# Mutating an antibody against a heme-degrading domain protein

The target was a heme-degrading domain-containing protein from the yeast family Phaffomycetaceae. Its binding site spanned helices, strands and loops, mixing hydrophobic patches with charged side chains.

Target sequence: MSNQLSVETLLQQEAQLTIPQLDAATAFSIGSGALTYAADQYNGKSVVIDITAVSGATLFRAYQGQIQPDNELWVKKKRNTTIRYETSSLRFGKELASKGRTLADKGLDPLEYTNYGGSFPLRLRNAPHITIAVLTVSGLQDHQDHDVAVNAIKNVFKIETTY

Starting antibody Fv: VH: QVQLVQSGAEVKKPGASVKVSCKASGYTSTNIFIHWVRQAPGQGLEWMGYILLSTGLTKYAQNFQDRVTMTRDTSISTAYMELSRLRSDDTAVYYCARPPEDTQSRSFLVYWGQGTTVTVSS VL: DIVMSQSPSSLSASVGDRVTITCKSSQSIYNGLVDNQALAWYQQKPGKSPKLLIYWASKLASGVPDRFSGSGSGTDFTLTISSLQPEDFATYYCQQAYSEFTFGQGTKLEIK

This is the structural model for those sequences.
């Protein structure tokens, strides 16, 4: 579904899908919303949902289906990419591909970073210049992982977008 | 090399509007916040707001919410700040400024334009 | 609205002196989700644009001499110049980025 998204659309998602607050209750709502969306759209697939603050504090972690051996590695790589580059990992990957570049061309360790989608910056509506946490989805195809993240935020907060 | 080049000085009458431009160059993406900061003669710095070049997302300081409009033209990498219903106390140097693209310092203003003097006098 | 109050408004000092400027916010500007103090210090010389010195309360900006240092947490912050140089005579501003952006009123540092 989301594998046809342009860089422009991804930029608009990141700017418009902001949240009113982030605390234990809203982290649970977002994480539960992601699980609900994954159950509805990707039933029978294994997926991990993580919300981790930039400080390193885990705010939410849950699974659909089987726990996969590499879940923690992929969650970490996707989260690191979003934190460092202020971007969803899907947009980061699309921008690299559009320029014919790889992680190696940027001097990035593939054990610490990724060009695969599934992580999304969480920003407060009243301070959108700061990424405070990252919502990470892994276990599906990269555009499907991204789709889960975006729709969790959109559905939980009933955000109307203009992109 | 990152550069911010602003439009030239303006002289305006009370009640008019002014629109200052800020052309950004030397960066690799449009995912850049352009901030506007002003400084009246002999006074301190006053933040007015910002715009994200890539999307047009804006945030305005409360004191300017009713009078300021920030826009951009991504085809020429230019941000604009328009201040309406000018008063004599809007006489100031107006700066555009931006953070680097790095998350760790994205909230702090590393690159500054040269400033645009706006004089409001009857 | 977070108000930033600097002290002193001005001071006179000699080359070689140790100088301390303080900045107080009306509420905490510690962001626990990012584990950082949302505070910067800028230097401005007459007729020039401001220059970033310190960010996240204590991190030195690129190209800034190590005689500049920042400290503090919560509401109370300090800029220190360990051995004043002729080029350091300027006005200094603190700025919060916790919510919106607010500058302190400035501290003018003059040669004695």
């Amino acid at each position: 579904m989301s594998n046809q998204l342009s860089v422009e659309t991804l930029l608009q998602q990141e700017a418009q899908l902001t949240i009113p607050q982030l605390d234990a209750a809203t982290a649970f709502s977002i994480g539960s919303g992601a699980l609900t969306y994954a159950a509805d759209q990707y039933n029978g697939k294994s997926v991990v949902i993580d919300i981790t603050a930039v400080s390193g504090a885990t705010l939410f972690r849950a699974y659909q289906g089987q726990i996969q051996p590499d879940n923690e590695l992929w969650v970490k790589k996707k989260r690191n990419t979003t934190i460092r580059y202020e971007t969803s990992s899907l947009r980061f990957g699309k921008e690299l591909a559009s320029k014919g570049r790889t992680l190696a061309d940027k001097g990035l360790d593939p054990l610490e970073y990724t060009n695969y989608g599934g992580s999304f910056p969480l920003r407060l509506r009243n301070a959108p210049h700061i990424t405070i946490a990252v919502l990470t989805v892994s276990g599906l195809q990269d555009h499907q992982d991204h789709d889960v993240a975006v729709n969790a935020i959109k559905n939980v907060f009933k955000i109307e977008t203009t992109y | 090399q990152v550069q911010l080049v602003q439009s030239g000085a303006e002289v305006k009458k009370p009640g008019a509007s002014v629109k200052v431009s800020c052309k950004a160059s030397g960066y690799t993406s449009t995912n850049i916040f352009i901030h506007w900061v002003r400084q009246a003669p002999g006074q301190g710095l006053e933040w007015m707001g910002y715009i994200l070049l890539s999307t047009g997302l804006t945030k305005y300081a409360q004191n300017f919410q009713d009078r300021v409009t920030m826009t951009r033209d991504t085809s020429i990498s230019t941000a604009y700040m328009e201040l309406s219903r000018l008063r004599s106390d809007d006489t100031a140097v107006y700066y555009c400024a931006r953070p680097p693209e790095d998350t760790q310092s994205r909230s702090f203003l590393v690159y500054w334009g040269q400033g645009t003097t706006v004089t409001v006098s009857s | 609205d977070i108000v930033m109050s600097q002290s002193p408004s001005s001071l006179s000092a000699s080359v070689g002196d140790r100088v301390t400027i303080t900045c107080k916010s009306s509420q905490s500007i510690y962001n626990g989700l990012v584990d950082n103090q949302a505070l910067a210090w800028y230097q401005q010389k007459p007729g020039k644009s401001p220059k970033l010195l310190i960010y996240w309360a204590s991190k030195l900006a690129s190209g800034v001499p190590d005689r500049f240092s920042g400290s503090g947490s919560g509401t109370d912050f300090t800029l220190t110049i360990s051995s004043l140089q002729p080029e350091d005579f300027a006005t200094y501003y603190c700025q919060q980025a916790y919510s919106e952006f607010t500058f302190g009123q400035g501290t003018k540092l003059e040669i004695k």

Every structure and binding outcome here was computed, and none was measured. Binder residues carry H: for the heavy chain or L: for the light chain, while target residues have no prefix. Numbering runs sequentially along each chain and follows no antibody scheme.

In the starting model, H:T55 lay against target L11, Q12 and A15, and H:R106 formed a salt bridge with E86. The aromatics H:F33, H:Y50 and L:F101 gathered around target H129. In CDR-L1, L:L33 rested on L22, A53 and I132 while its backbone hydrogen-bonded to V54 and S55. Each candidate was built on the best design so far and compared with it.

## Candidate 1: L to I at position H:57, D to E at H:102, S to G at H:107, L to R at L:33

The calculation strongly disfavored this set. It gave no reliable pose, so the new contacts were unknown. H:L57 had rested on P128, while H:D102 and H:S107 had only grazed the target. Putting charged arginine among L22, A53 and I132 was a plausible cost, though it was not tested alone.

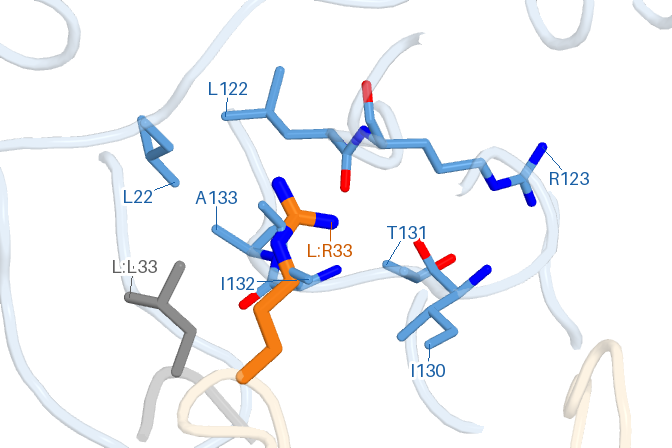
L to R at position L:33 near L22, R123 and I132, with the old side chain gray, the new one orange and target residues blue. Only one of the repeated predictions is pictured each time, with dashes for its possible hydrogen bonds; a bond that most other predictions lack is treated as absent in the text.

## Candidate 2: T to P at position H:55, R to K at H:106, V to F at L:34, A to L at L:38

Computed binding went down sharply, and the antibody could not be placed with confidence. Proline may have distorted the loop facing L11, lysine may have reached E86 less well, or phenylalanine may have crowded V54 and I132. L:A38 had made no stable contact.

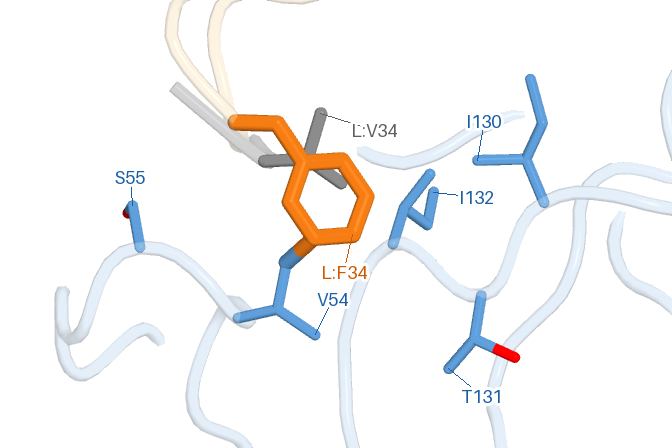
V to F at position L:34, beside V54, S55 and I132.

## Candidate 3: F to W at position H:33

This single mutation was predicted to weaken binding greatly. Phenylalanine had leaned on target H129, and with tryptophan no dependable complex emerged. The larger ring presumably fitted poorly among the neighbors it had in this design.

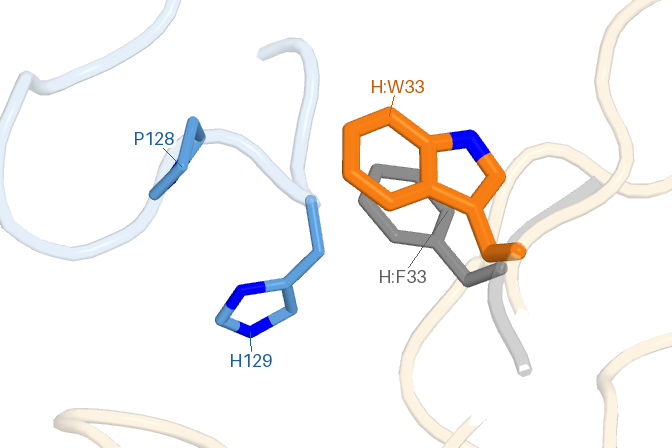
F to W at position H:33, with target P128 and H129.

## Candidate 4: N to A at position H:31, Y to I at H:50, T to W at H:55, T to Y at H:103

The predicted effect was strongly negative, with no trustworthy pose. The mutations removed the side chains that had hydrogen-bonded to the E86 backbone (H:N31) and to target H129 (H:Y50). They also put large rings where threonines had met the L11 helix and E86. Either kind of change could have been responsible.

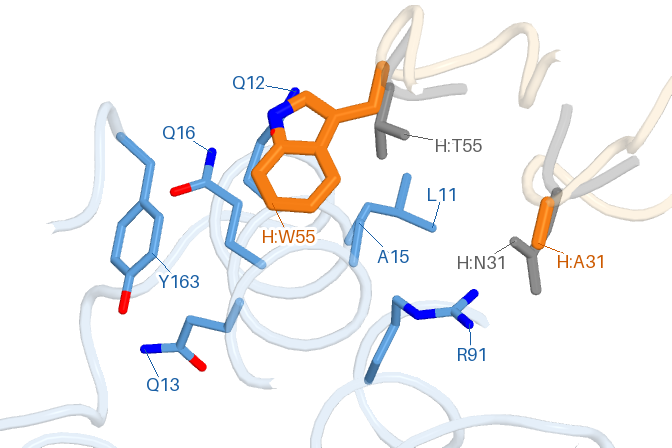
T to W at position H:55 and N to A at H:31, near L11, Q12, A15 and R91.

## Candidate 5: S to K at position H:54, S to Y at H:107

This pair was heavily disfavored by the calculation, which left the binding mode unresolved. H:S54 had sat against L11, and H:S107 had brushed target H129 and I130. Both replacements were much larger, so crowding was possible, as was a penalty for charge beside L11.

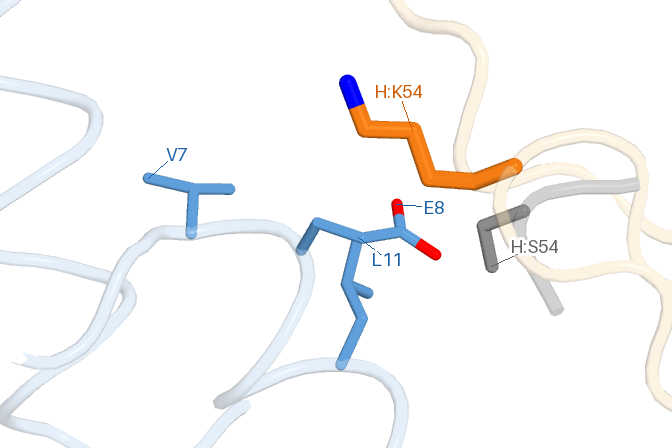
S to K at position H:54, with V7, E8 and L11.

## Candidate 6: Y to N at position H:50, R to Y at H:106, L to M at L:33, F to L at L:101

Predicted binding fell steeply, and no credible pose remained. Two aromatic partners of target H129 were removed, along with the charge that had paired with E86. Flexible methionine also replaced the leucine beside L22, and these effects could not be separated.

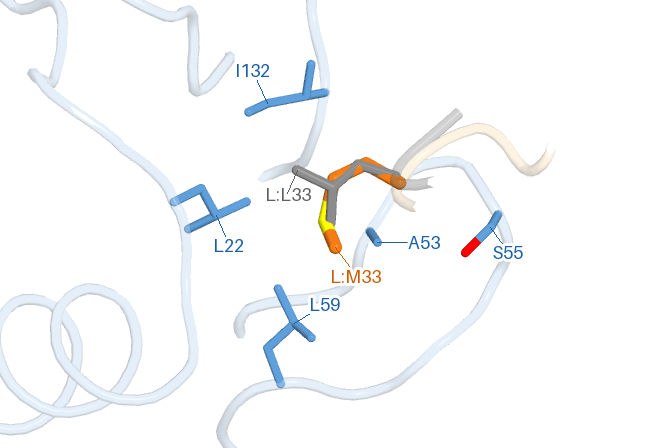
L to M at position L:33, among L22, A53, L59 and I132.

## Candidate 7: T to N at position H:103, L to Q at L:33

These mutations were predicted to weaken binding severely. H:T103 had touched E86 and L:L33 had occupied its hydrophobic patch, but neither replacement could be placed reliably. A polar amide was probably a poor match for L22, A53 and I132, although asparagine may have contributed.

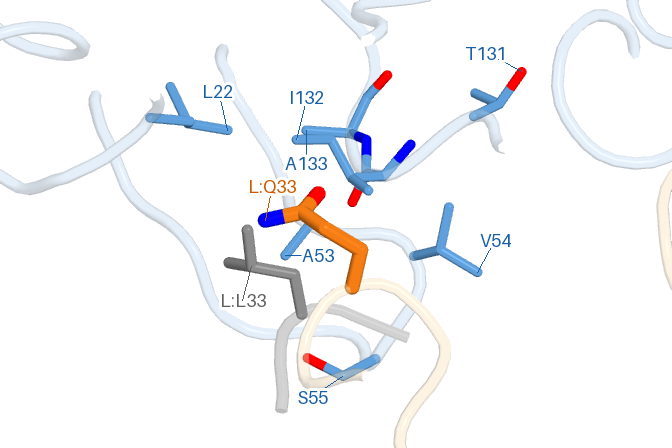
L to Q at position L:33, near L22, A53 and I132.

## Candidate 8: T to V at position H:55

Computed binding went up, and this became the best design so far. Valine touched L11, Q12 and A15, just as threonine had. The two have nearly the same shape, but valine carries a methyl in place of a hydroxyl. The gain likely came from matching a largely nonpolar helix face without adding bulk.

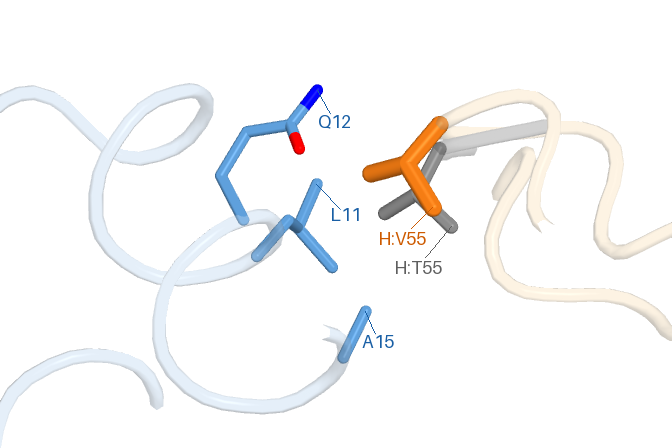
T to V at position H:55, against L11, Q12 and A15.

## Candidate 9: G to S at position L:32, V to I at L:34

The calculation favored this pair, and both were carried forward. The partners stayed the same, with L:S32 skimming S55 and L:I34 resting on V54 and I132. Isoleucine may have filled that hydrophobic space better, or serine may have made the loop less flexible.

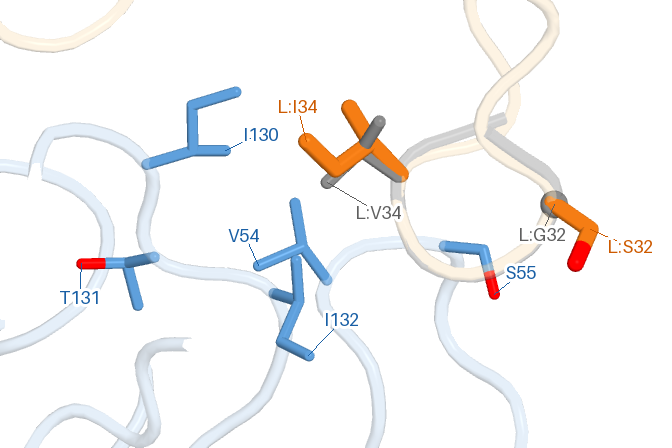
V to I at position L:34 and G to S at L:32, with V54, S55 and I132.

## Candidate 10: T to Q at position H:103, A to Q at L:97

Here the predicted effect was large and negative. In the best design so far, H:T103 had only grazed R84, and L:A97 had lightly touched target H129 and I130. Neither glutamine found a stable partner, the antibody shifted, and L:I34 lost contact with V54. Changes at marginal contacts thus appeared able to disturb the wider interface.

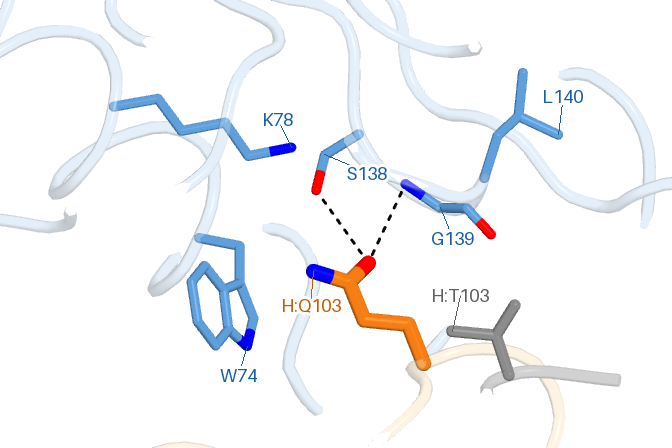
T to Q at position H:103, with the earlier binder laid onto the new pose near W74, K78 and L140.

## Candidate 11: V to T at position H:55, S to G at H:107, L to F at L:33, I to V at L:34

Computed binding went down. L:F33 kept the leucine's contacts and H:T55 still met the helix, but L:V34 no longer reached I132 and H:G107 made no steady contact. Target H129 lost a hydrogen bond to H:Y50 and gained one to the L:A97 backbone. Undoing two previously accepted mutations may have explained part of the decline.

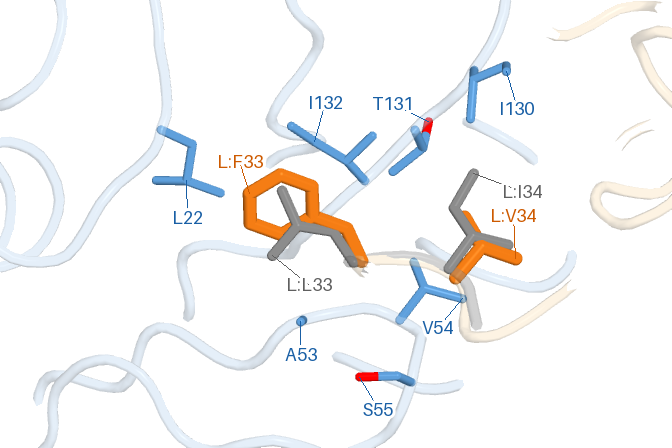
L to F at position L:33 and I to V at L:34, near L22, A53, V54 and I132.

## Candidate 12: L to R at position H:52, P to F at H:99, N to L at L:31, A to I at L:97

This combination was predicted to strengthen binding, and all four mutations were kept. Two positions without steady contacts joined the interface, H:R52 against A15 and H:F99 against target H129. The L:I97 backbone hydrogen-bonded to that histidine, while the faint contact at L:31 moved from I132 to I130.

Elsewhere, hydrogen bonds formed from H:T30 to E95 and from the H:V55 backbone to Q12, and H:L57 reached A15. Together the gains apparently outweighed the costs: H:Y50 let go of the histidine, H:S54 left L11, and H:R52 sat near the like charge of R123.

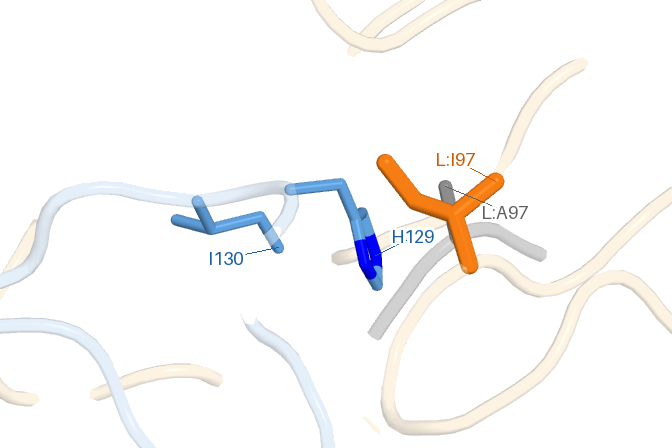
A to I at position L:97, beside target H129 and I130.

## Candidate 13: F to S at position H:33, V to Q at H:55, W to M at L:56, Y to I at L:98

The set was strongly disfavored by the calculation. H:S33 lost the ring's contact with target H129, and H:Q55 touched only Q12. H:R52 and H:L57 left A15, and H:S107 lost a hydrogen bond to the histidine's backbone. The light-chain mutations altered only glancing contacts of their own, so lost heavy-chain packing seemed the likelier cause.

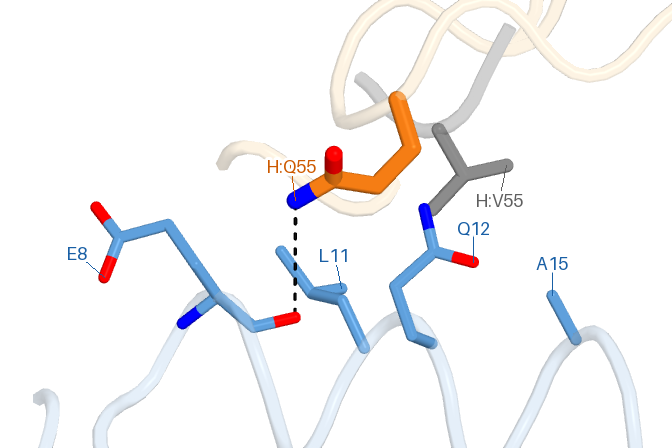
V to Q at position H:55, with E8, L11, Q12 and A15.

## Candidate 14: L to I at position L:33, I to L at L:97

Swapping these isomers sent computed binding far down. L:L97 kept its backbone bond to target H129 and added packing there. L:I33 retained I132 and a hydrogen bond to S55, but lost L22, A53 and the backbone pairing with V54 and S55. This suggested that branching next to the backbone suited L:33 poorly, although that mutation was not isolated.

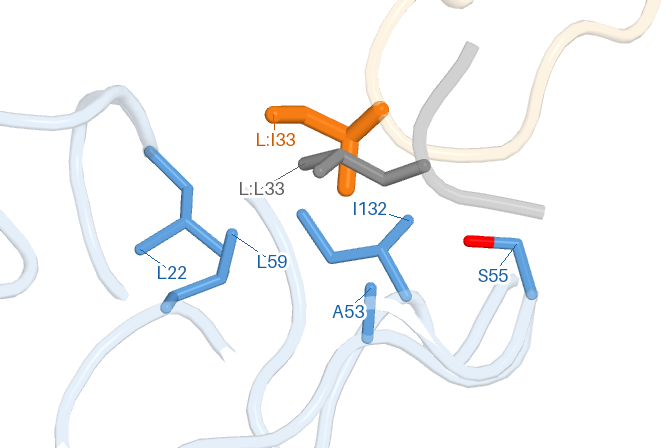
L to I at position L:33, among L22, A53, S55 and I132.

## Candidate 15: V to W at position H:55, S to G at L:32, W to L at L:56

A large loss of binding was predicted, with no convincing pose. L:S32 and L:W56 had only brushed S55 and I130, respectively, whereas H:V55 had sat against L11, Q12 and A15. Tryptophan may have been too large there, consistent with candidate 4, but both candidates carried other mutations.

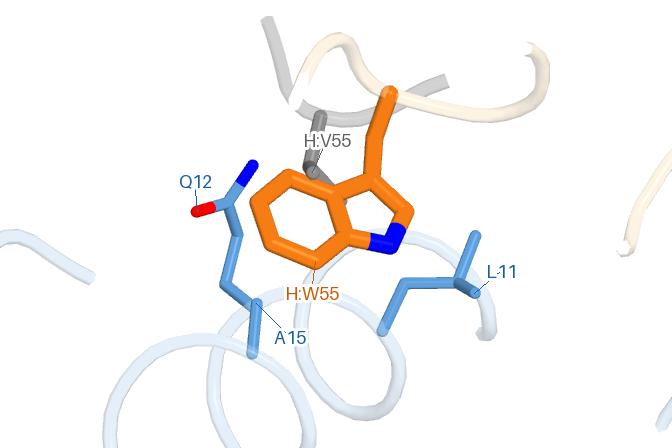
V to W at position H:55, facing L11, Q12 and A15.

## Candidate 16: F to W at position H:33, S to H at H:107, A to L at L:38

The predicted effect was positive, and all three were adopted. H:W33 covered P128 as well as target H129. H:H107 kept serine's hydrogen bond to the backbone of target H129, added one to E86 and leaned on I130. L:L38 and L:I34 also reached I130, and L:L31 settled against I132, while H:V55 lost its backbone bond to Q12.

The same tryptophan had been strongly disfavored alone in candidate 3, and L:L38 had been part of the disfavored candidate 2. The tryptophan's effect therefore seemed to depend on its surroundings, though the contacts did not reveal which other mutations accommodated it.

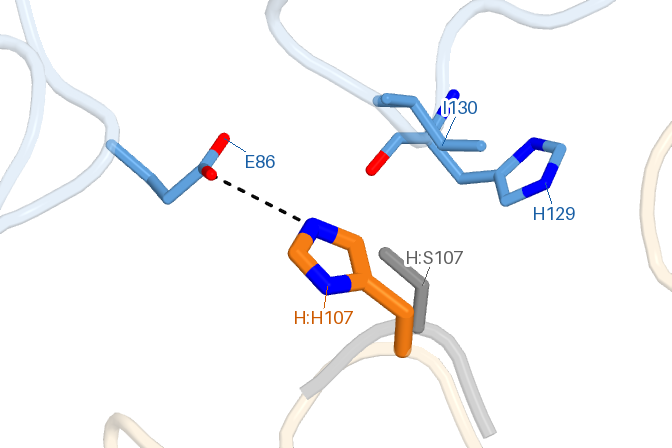
S to H at position H:107, with target E86, H129 and I130.

## Candidate 17: F to D at position H:99, L to H at L:33, F to Y at L:101

Computed binding dropped sharply, and the complex could not be modelled reliably. Both phenylalanines had pressed against target H129, and the leucine against L22, A53 and I132. Each replacement added polarity to a packing contact, which may have made burial more costly.

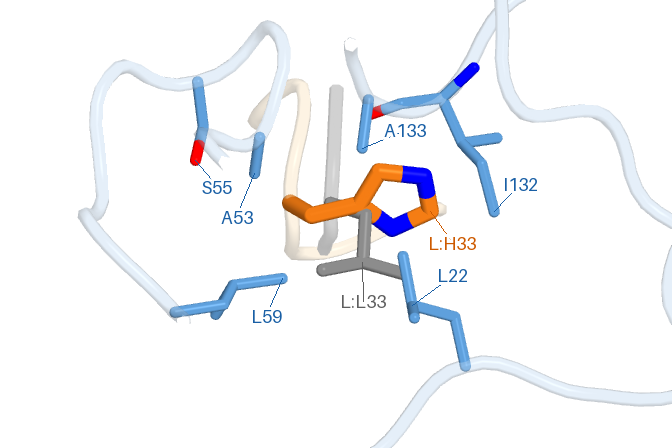
L to H at position L:33, near L22, A53, L59 and I132.

## The resulting design

Candidate 16 was the best overall, with predicted binding far better than at the start and a confidently modelled interface. It combined the mutations of candidates 8, 9, 12 and 16.

Final sequence: VH: QVQLVQSGAEVKKPGASVKVSCKASGYTSTNIWIHWVRQAPGQGLEWMGYIRLSVGLTKYAQNFQDRVTMTRDTSISTAYMELSRLRSDDTAVYYCARFPEDTQSRHFLVYWGQGTTVTVSS VL: DIVMSQSPSSLSASVGDRVTITCKSSQSIYLSLIDNQLLAWYQQKPGKSPKLLIYWASKLASGVPDRFSGSGSGTDFTLTISSLQPEDFATYYCQQIYSEFTFGQGTKLEIK

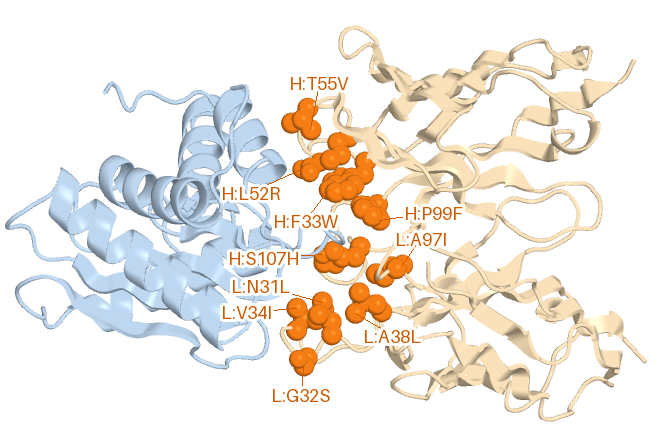
The whole final complex, with the target pale blue, the binder pale orange and side chains that differ from the start as orange spheres.

## What this target wanted from a binder

The predictions favored nonpolar side chains of the right shape. The clearest case was compact valine at H:55 against L11, Q12 and A15, the only gain traced to a single mutation. Leucine at L:33 combined packing on L22, A53 and I132 with backbone pairing to V54 and S55. Every candidate replacing it was disfavored, though always alongside other mutations. Aliphatic residues at L:31, L:34 and L:38 extended the coverage of I130 and I132.

Around target H129, the favored design placed aromatic rings at H:33, H:99 and L:101, supported by hydrogen bonds from H:H107 and the L:I97 backbone. At E86, it used arginine at H:106 for a salt bridge and histidine at H:107 for a hydrogen bond.

The calculations, mostly on combined mutations, argued against polar, charged or beta-branched residues at L:33, against proline or bulky or polar residues at H:55, and against stripping away the final design's rings around target H129. They also cautioned against ruling out a mutation after one attempt, since tryptophan at H:33 was disfavored in one setting and belonged to the best design in another.